How does a binder grip a surface that is more polar than oily? This site, on a glyoxalase/bleomycin resistance/extradiol dioxygenase family protein from Calditrichota, sets a helix rich in charged side chains beside strands that offer backbone hydrogen bonds and a few aromatic rings. Covering such groups strips away their water, so a binder has to repay the loss with polar partners or a close fit.

The target sequence is: MMVLIDEVLETCLYVNDIDVAEEFYSRLLNAAAYSRQGERHVFFRVGKTMLLLFNPDETGKPGSVPAHGARGPGHVAFTVSHARIDFWHARLRELDIEIEQEHDWPSGGKSIYFRDPFNNSLELATKDTWP

The starting binder, a nanobody, is: EVQLLESGGGLVQPGGSLRLSCAASGRTSDIHRMAWFRQAPGKERELVSEIIRSGFTRYADSVKGRFTISRDNSKNTLYLQMNSLKPEDTAVYYCNAAASDGWRPTEYWGQGTLVTVSS

In silico complex, binder last:
Amino acid sequence: MMVLIDEVLETCLYVNDIDVAEEFYSRLLNAAAYSRQGERHVFFRVGKTMLLLFNPDETGKPGSVPAHGARGPGHVAFTVSHARIDFWHARLRELDIEIEQEHDWPSGGKSIYFRDPFNNSLELATKDTWP
Amino acid sequence: EVQLLESGGGLVQPGGSLRLSCAASGRTSDIHRMAWFRQAPGKERELVSEIIRSGFTRYADSVKGRFTISRDNSKNTLYLQMNSLKPEDTAVYYCNAAASDGWRPTEYWGQGTLVTVSS
């Protein structure tokens, strides 16, 4: 009998300004932040998964949980339906977010790439990107 | 602990205006978001507008362009300016604050103030 990991519970990106991160991701996700701790972090619920925005200048300090932090651009993809691809083109323009690249995958999946204010690589992708 | 006290509700004619206030007291430094919700009879409570620490605001589609949320940090007071009121805006309006000094939020609610839009 094997005991396996069920799924990825959370993912994170590193940012250097929690106010800017909260504003950007609230607009992008059309949702209020789940929680925030000062200049250390702001968290968002995205479906069943948590997106955690951390300031590595704060998370690298000793604290109640092990320290962590990374520098440079990270990457996260969010799932969207095929039916909403055109909506997201218009929505990103409305949010004054430049689309960096669009990609059609051999699986039939589609992706739209752009950046957050911290140069993290964000992606809207259809589920069939990963068959 | 945070206490929220709403005021400013009342009866107003269609097309009229009303300004709601919410005085926050207690440990207000941990508040990262304040909001107005409303609940009409027989309906679920819904978000009307919110404002976050940076000053960014968000509005429900049904009130966008007519309502303005703002806050006065010196008085720890949240406001909702409601213009061009319609009968469908009739509801009890609730002040809400999200405070967090850690990983999970604590939400605080006021008792509500009734707004009636009727001729």

Residues are numbered sequentially along each chain, without an antibody numbering scheme. All structures and binding outcomes here are computed, not measured. Each round makes one or more swaps in the parent, the best binder so far, and is compared with it.

What happens with Ser100Leu in CDR3? Predicted binding is much weaker, and the parent stays. Ser100 rests against the target's Ser35 and hydrogen-bonds to the backbone of its Arg36, whereas the variant has no reliable placement. Leucine is larger and has no hydroxyl, and either difference could matter so close to a strand.

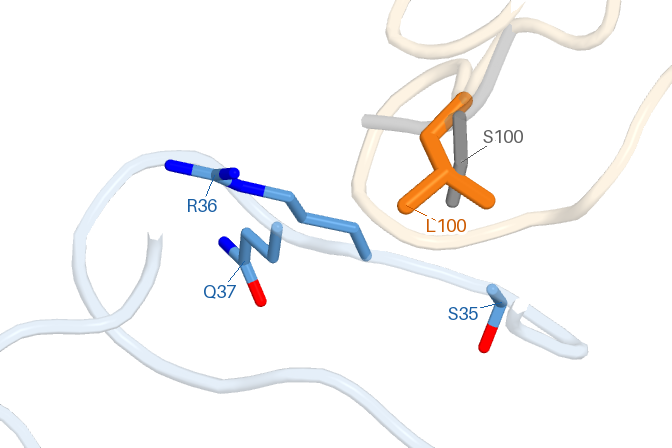
Ser100Leu is overlaid on the parent's pose near the target's Ser35, Arg36 and Gln37, with the old side chain gray, the new one orange and target residues blue. Here and below, any dashes link polar atoms that lie close in one sampled model; the discussion ignores those that don't recur across predictions.

How does Trp103Tyr, further along CDR3, fare? The swap is computed to be favorable and is carried forward. Tryptophan lies against the target's Arg40, His41, Phe43 and Val65. Tyrosine gives up Val65 but keeps His41, Phe43 and a backbone hydrogen bond to Ser35, and it now hydrogen-bonds to Arg40. A smaller ring with a polar tip seems to suit this partly aromatic, partly charged patch. The binder's Ile52 also gains contact with the target's Ala32.

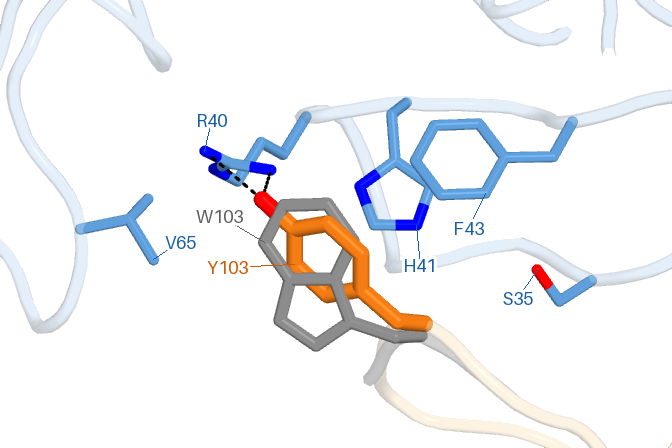
Trp103Tyr is shown with the target's Ser35, Arg40, His41, Phe43 and Val65.

What comes of pairing Phe56Trp in CDR2 with Tyr103Pro? Predicted binding is about the same, so the parent is kept. Like phenylalanine, Trp56 touches the target's Ser26, Arg27 and Asn30, and it also reaches Ala31 and Ala32. Pro103 retains the backbone bond to the target's Ser35 but loses Arg40, His41 and Phe43. A gain may be offsetting a loss, though neither swap is tested alone.

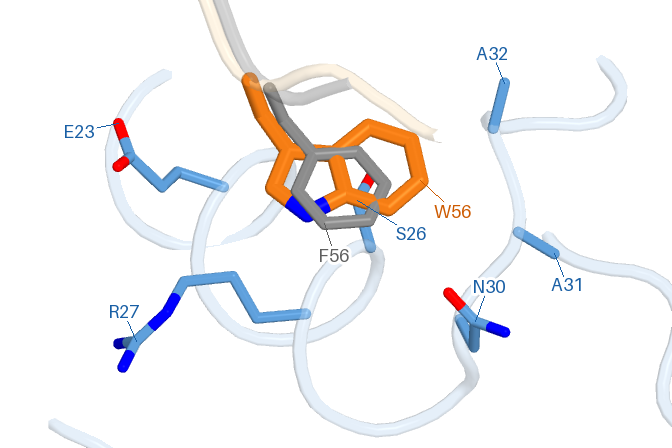
Phe56Trp is shown with the target's Ser26, Arg27, Asn30, Ala31 and Ala32.

And Ser100Asn? It scores far below the parent and is dropped. Serine's contacts with the target's Ser35 and Arg36 give way to an uncertain pose, even though asparagine can form hydrogen bonds. Since polar and nonpolar replacements both fare badly, the position probably needs serine's small size or the exact reach of its hydroxyl.

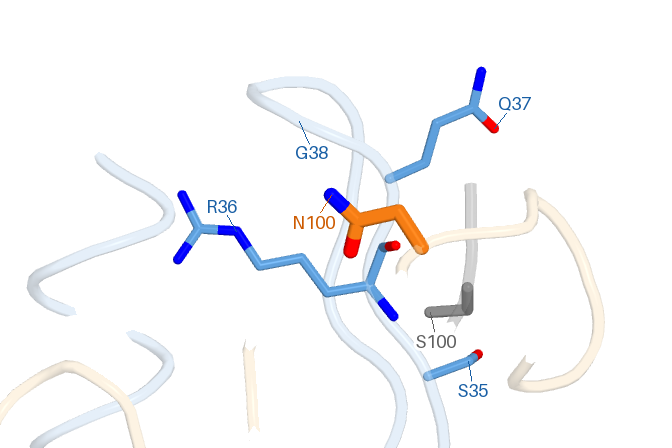
Ser100Asn is shown with the target's Ser35, Arg36, Gln37 and Gly38.

What do Ile52Leu and Arg58Asn do together? Predicted binding is stronger, and this design becomes the parent. Position 52 in CDR2 stays against the target's Glu22 while trading Ala32 for Glu23. Arg58 touches the target's Asn30 and hydrogen-bonds to its backbone, but Asn58 makes no lasting contact.

Elsewhere, the binder's His32 gains packing and a hydrogen bond with the target's Glu22, and the binder's Arg53 settles against the target's Asp19. Binder residues Phe56 and Ser100 lose their packing on the target's Ser26 and Ser35, respectively. The benefit may come from this broader shift, and it cannot be assigned to either swap.

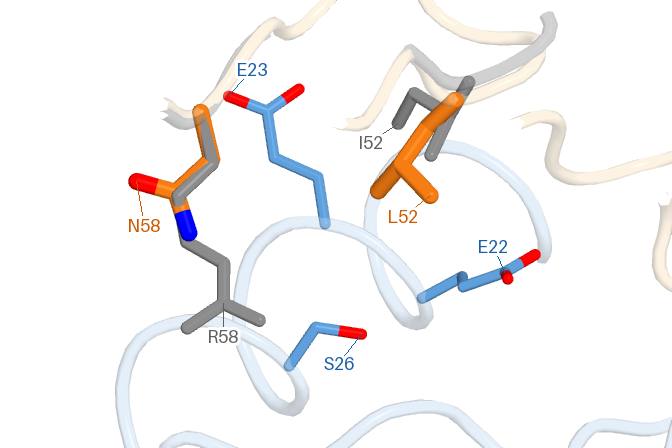
Ile52Leu and Arg58Asn are shown near the target's Glu22, Glu23 and Ser26, with the old binder overlaid on the new pose.

What about Arg53Gly with Gly102Tyr? The predicted effect is strongly negative, and the parent stands. Arg53 forms salt bridges with the target's Asp19 and Glu39, despite lying near the like charge of its Arg36. Gly102 uses its backbone to hydrogen-bond with the target's Arg36 backbone and with His41. The variant has no dependable pose, which could reflect lost charge pairing, a ring crowding the strand, or both.

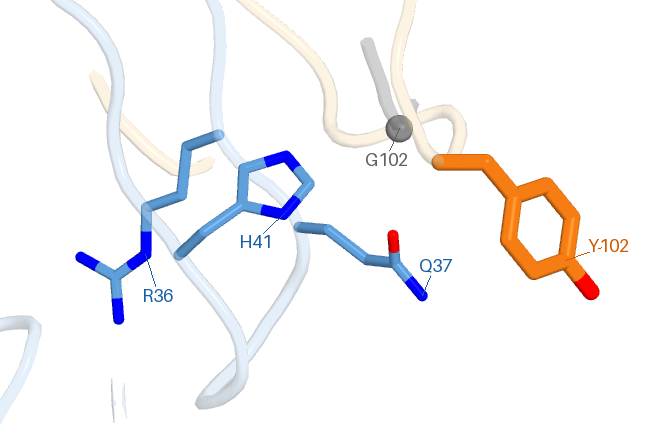
Gly102Tyr is shown with the target's Arg36, Gln37 and His41.

How do Ser54Val and Gly102Ala compare with the parent? They are computed to be highly unfavorable and are discarded, with no convincing complex emerging. Valine cannot reproduce Ser54's hydrogen bond to the target's Glu23. Alanine adds only a methyl group, but glycine permits close approaches and backbone angles that other residues resist, and its bonds to the target's Arg36 and His41 may rely on that. Either swap could be responsible.

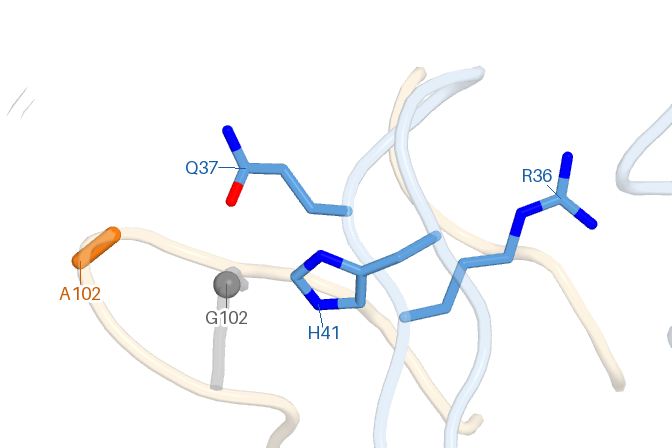
Gly102Ala is overlaid on the parent's pose beside the target's Arg36, Gln37 and His41.

What follows from combining His32Phe, Leu52Thr, Gly102Tyr and Tyr103Trp? Predicted binding is far weaker, so none is kept. In the parent, His32 hydrogen-bonds to the target's Glu22, Leu52 leans on its Glu22 and Glu23, and Gly102 and Tyr103 hold its strands. Phenylalanine cannot make histidine's side-chain bond, threonine offers less packing surface, and two large rings now sit side by side in CDR3. With the pose unresolved, the causes cannot be separated.

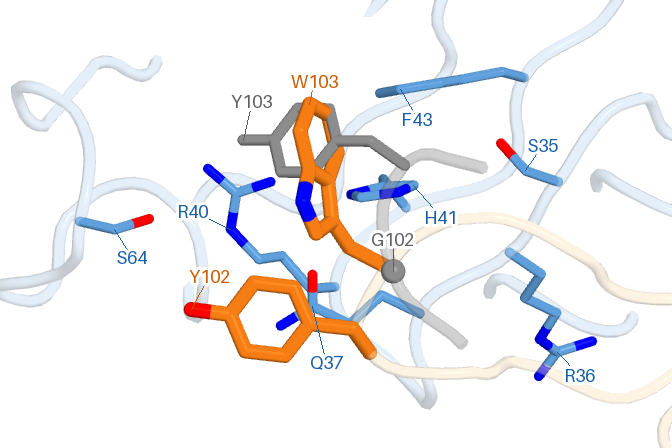
Tyr103Trp and Gly102Tyr are overlaid on the parent's pose near the target's Ser35, Arg36, Arg40, His41 and Phe43.

Where do Arg33Pro, Arg53Leu, Asp101Ser and Arg104Tyr lead? The set is predicted to be very harmful, and the parent remains. Before the swaps, Arg33 touches the target's Ala32, Arg53 pairs with its Asp19 and Glu39, Asp101 shares a backbone hydrogen bond with its Arg36, and Arg104 only grazes its Ser35. Afterward, the binder cannot be placed with confidence. Lost salt bridges and a proline constraining CDR1 are both plausible reasons.

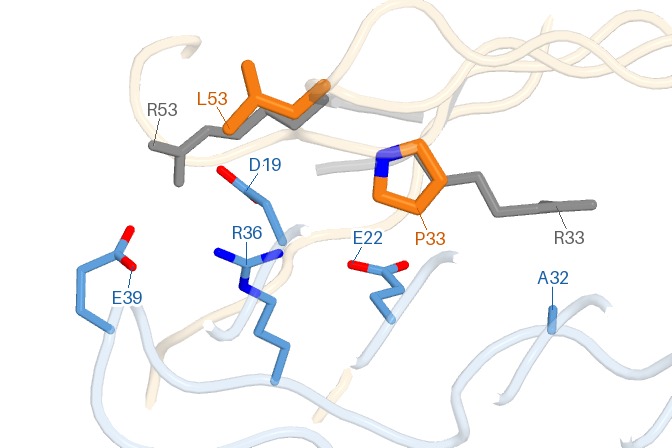
Arg53Leu and Arg33Pro are overlaid on the parent's pose near the target's Asp19, Glu22, Ala32, Arg36 and Glu39.

What is the effect of His32Phe, Leu52Val, Tyr103Trp and Glu107Asp? The variant scores far below the parent and is set aside, again lacking a trustworthy pose. The swaps remove the groups through which His32 and Tyr103 likely bond to the target's Glu22 and Arg40, and they shorten Leu52 beside the helix. Glu107 has no stable target contact to lose. Tryptophan at 103 docks in the starting design, so it seems unlikely to explain the whole decline.

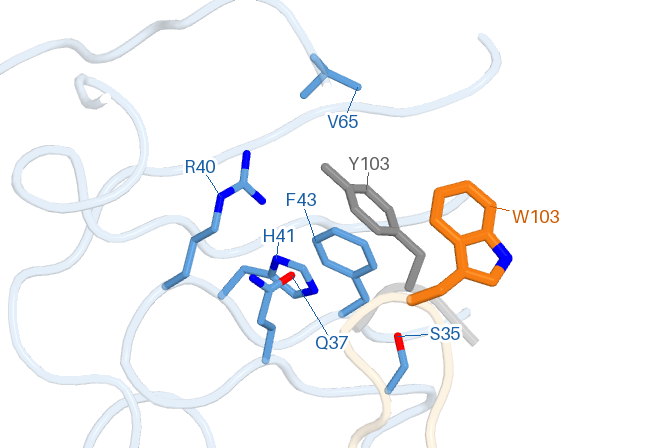
Tyr103Trp is overlaid on the parent's pose among the target's Ser35, Arg40, His41, Phe43 and Val65.

How does the binder respond to His32Leu, Leu52Val, Ser54Ala and Arg104Phe? The predicted effect is positive, and all four pass into the new parent. Position 32 in CDR1 leaves the target's Glu22 and Arg36 for Ala33 and Ser35, while position 52 moves from the two helix glutamates to the target's Ala32. Ala54 gives up serine's bond to the target's Glu23 and just brushes Ser26. Phe104 packs against the target's Tyr34, where arginine hardly reached the surface.

The binder's Arg53 also exchanges its salt bridges with the target's Asp19 and Glu39 for one with Glu22, and the binder's Phe56 gains the target's Ser26 and Asn30. Matching nonpolar side chains to alanines and an aromatic ring may be what helps, although no single swap can take the credit.

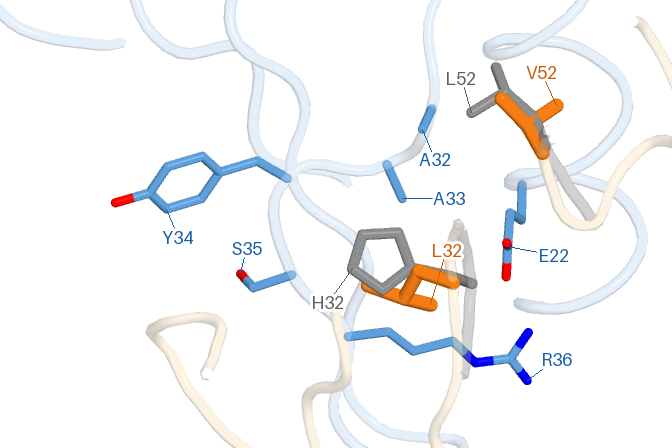
His32Leu and Leu52Val are shown near the target's Glu22, Ala32, Ala33, Ser35 and Arg36, with the old binder overlaid on the new pose.

What happens when Arg53Gln accompanies Gly102Tyr? Predicted binding is much weaker, leaving the parent in place. Neutral glutamine would avoid repulsion from the target's Arg36, but it cannot keep the salt bridge to Glu22. Tyrosine again adds bulk where glycine bonds to the target's Arg36 and His41. No clear pose emerges to show which matters more.

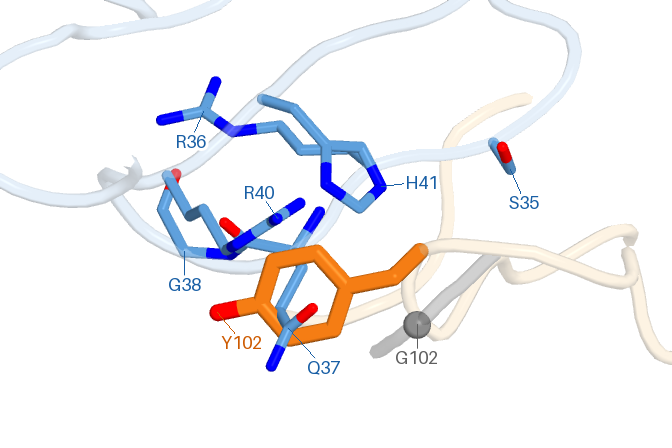
Gly102Tyr is overlaid on the parent's pose beside the target's Ser35, Arg36, Gln37, Arg40 and His41.

And Gly102Tyr with Tyr103Asp? This pair is computed to be strongly unfavorable and is not retained. Aspartate might pair with the target's Arg40, but it lacks the ring that covers His41 and Phe43, and the variant finds no secure placement. The design with Pro103 holds its ground without that ring, so suspicion falls on replacing Gly102, though burying an acid could also be costly.

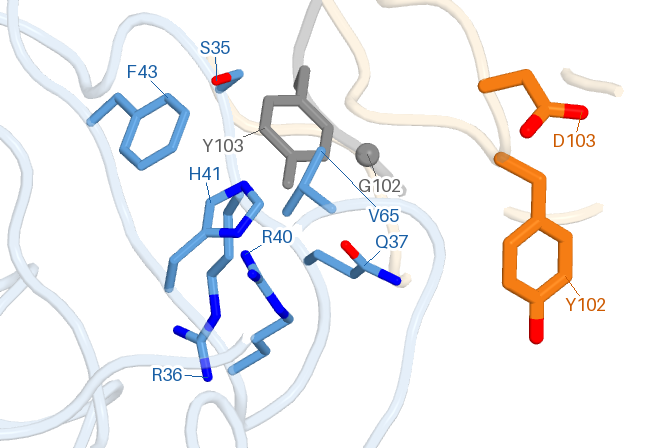
Tyr103Asp and Gly102Tyr are overlaid on the parent's pose near the target's Ser35, Arg36, Arg40, His41 and Phe43.

What does Leu32Tyr do on its own? It is predicted to be very harmful, and leucine stays. Leucine touches the target's Ala33 and Ser35, whereas tyrosine spreads over Tyr34, Ser35 and Arg36 and hydrogen-bonds to the Tyr34 backbone. The binder's Ala54 also gains the target's Glu22.

However, Arg53 loses its salt bridge to the target's Glu22, Ser100 its packing on the target's Ser35, and Gly102 its backbone bond to the target's Arg36. The larger ring appears to win local contacts by displacing more valuable ones.

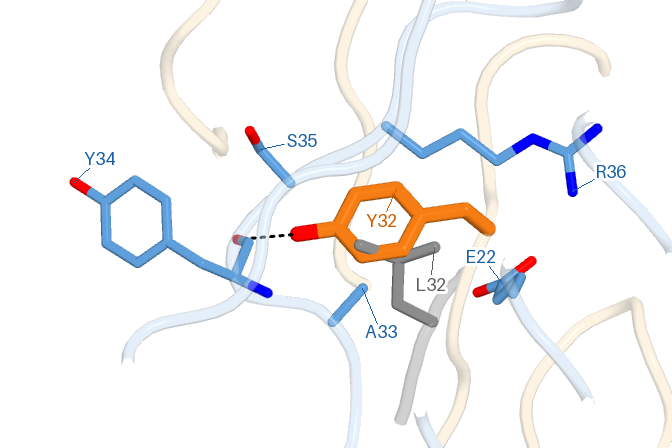
Leu32Tyr is shown with the target's Glu22, Ala33, Tyr34, Ser35 and Arg36.

How does Phe56Ile turn out? It scores above the parent and is adopted. Both side chains touch the target's Ser26 and Asn30, but isoleucine trades Ala31 for Arg27. A compact, branched side chain may fit the end of the helix better, though so modest a change in contacts does not fully explain the gain.

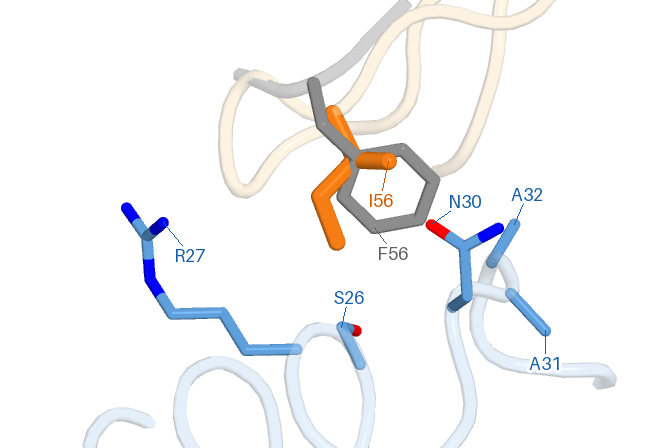
Phe56Ile is shown with the target's Ser26, Arg27, Asn30, Ala31 and Ala32.

Which design is best overall? It is the one from this last round, carrying His32Leu, Ile52Val, Ser54Ala, Phe56Ile, Arg58Asn, Trp103Tyr and Arg104Phe. Its predicted binding is far stronger than that of the starting nanobody, and its interface is modelled with confidence.

Its sequence is: EVQLLESGGGLVQPGGSLRLSCAASGRTSDILRMAWFRQAPGKERELVSEIVRAGITNYADSVKGRFTISRDNSKNTLYLQMNSLKPEDTAVYYCNAAASDGYFPTEYWGQGTLVTVSS

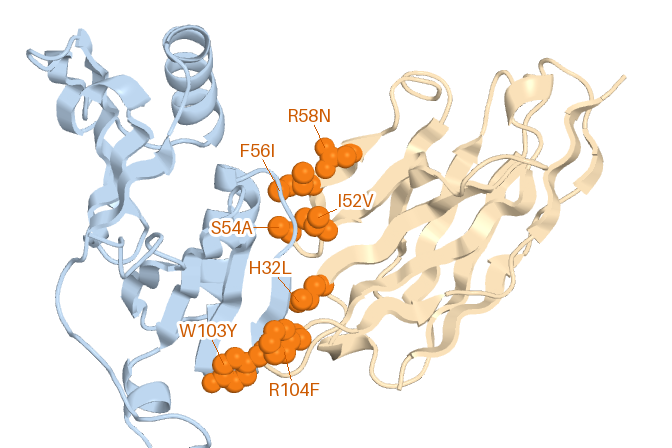
The whole final complex is shown with the target pale blue, the binder pale orange and the side chains that differ from the start as orange spheres.

So what does this target want from a binder? Along its strands, the predictions favor a CDR3 that comes close enough to hydrogen-bond with the backbone at Ser35 and Arg36. That means a small serine at binder position 100 and probably glycine at 102, although glycine is only ever replaced alongside other swaps. Tyrosine at 103 bonds to the target's Arg40 while covering its His41 and Phe43, and the binder's Phe104 and Pro105 meet its Tyr34.

Around the helix and adjoining loop, the predictions favor modest nonpolar side chains: Leu32 against the target's Ala33 and Ser35, Val52 beside its Ala32, and Ile56 on its Ser26, Arg27 and Asn30. Ala54 adds a backbone hydrogen bond to the target's Arg27, and Arg53 supplies a positive partner for its Glu22. Of these, only Ile56 is introduced alone.

The predictions weigh against larger side chains at binder position 100, tyrosine at 32 and, less certainly, any side chain at 102 or the loss of charge at 53. Extra contacts appear to be worth little here if they pull CDR3 away from the target's backbone.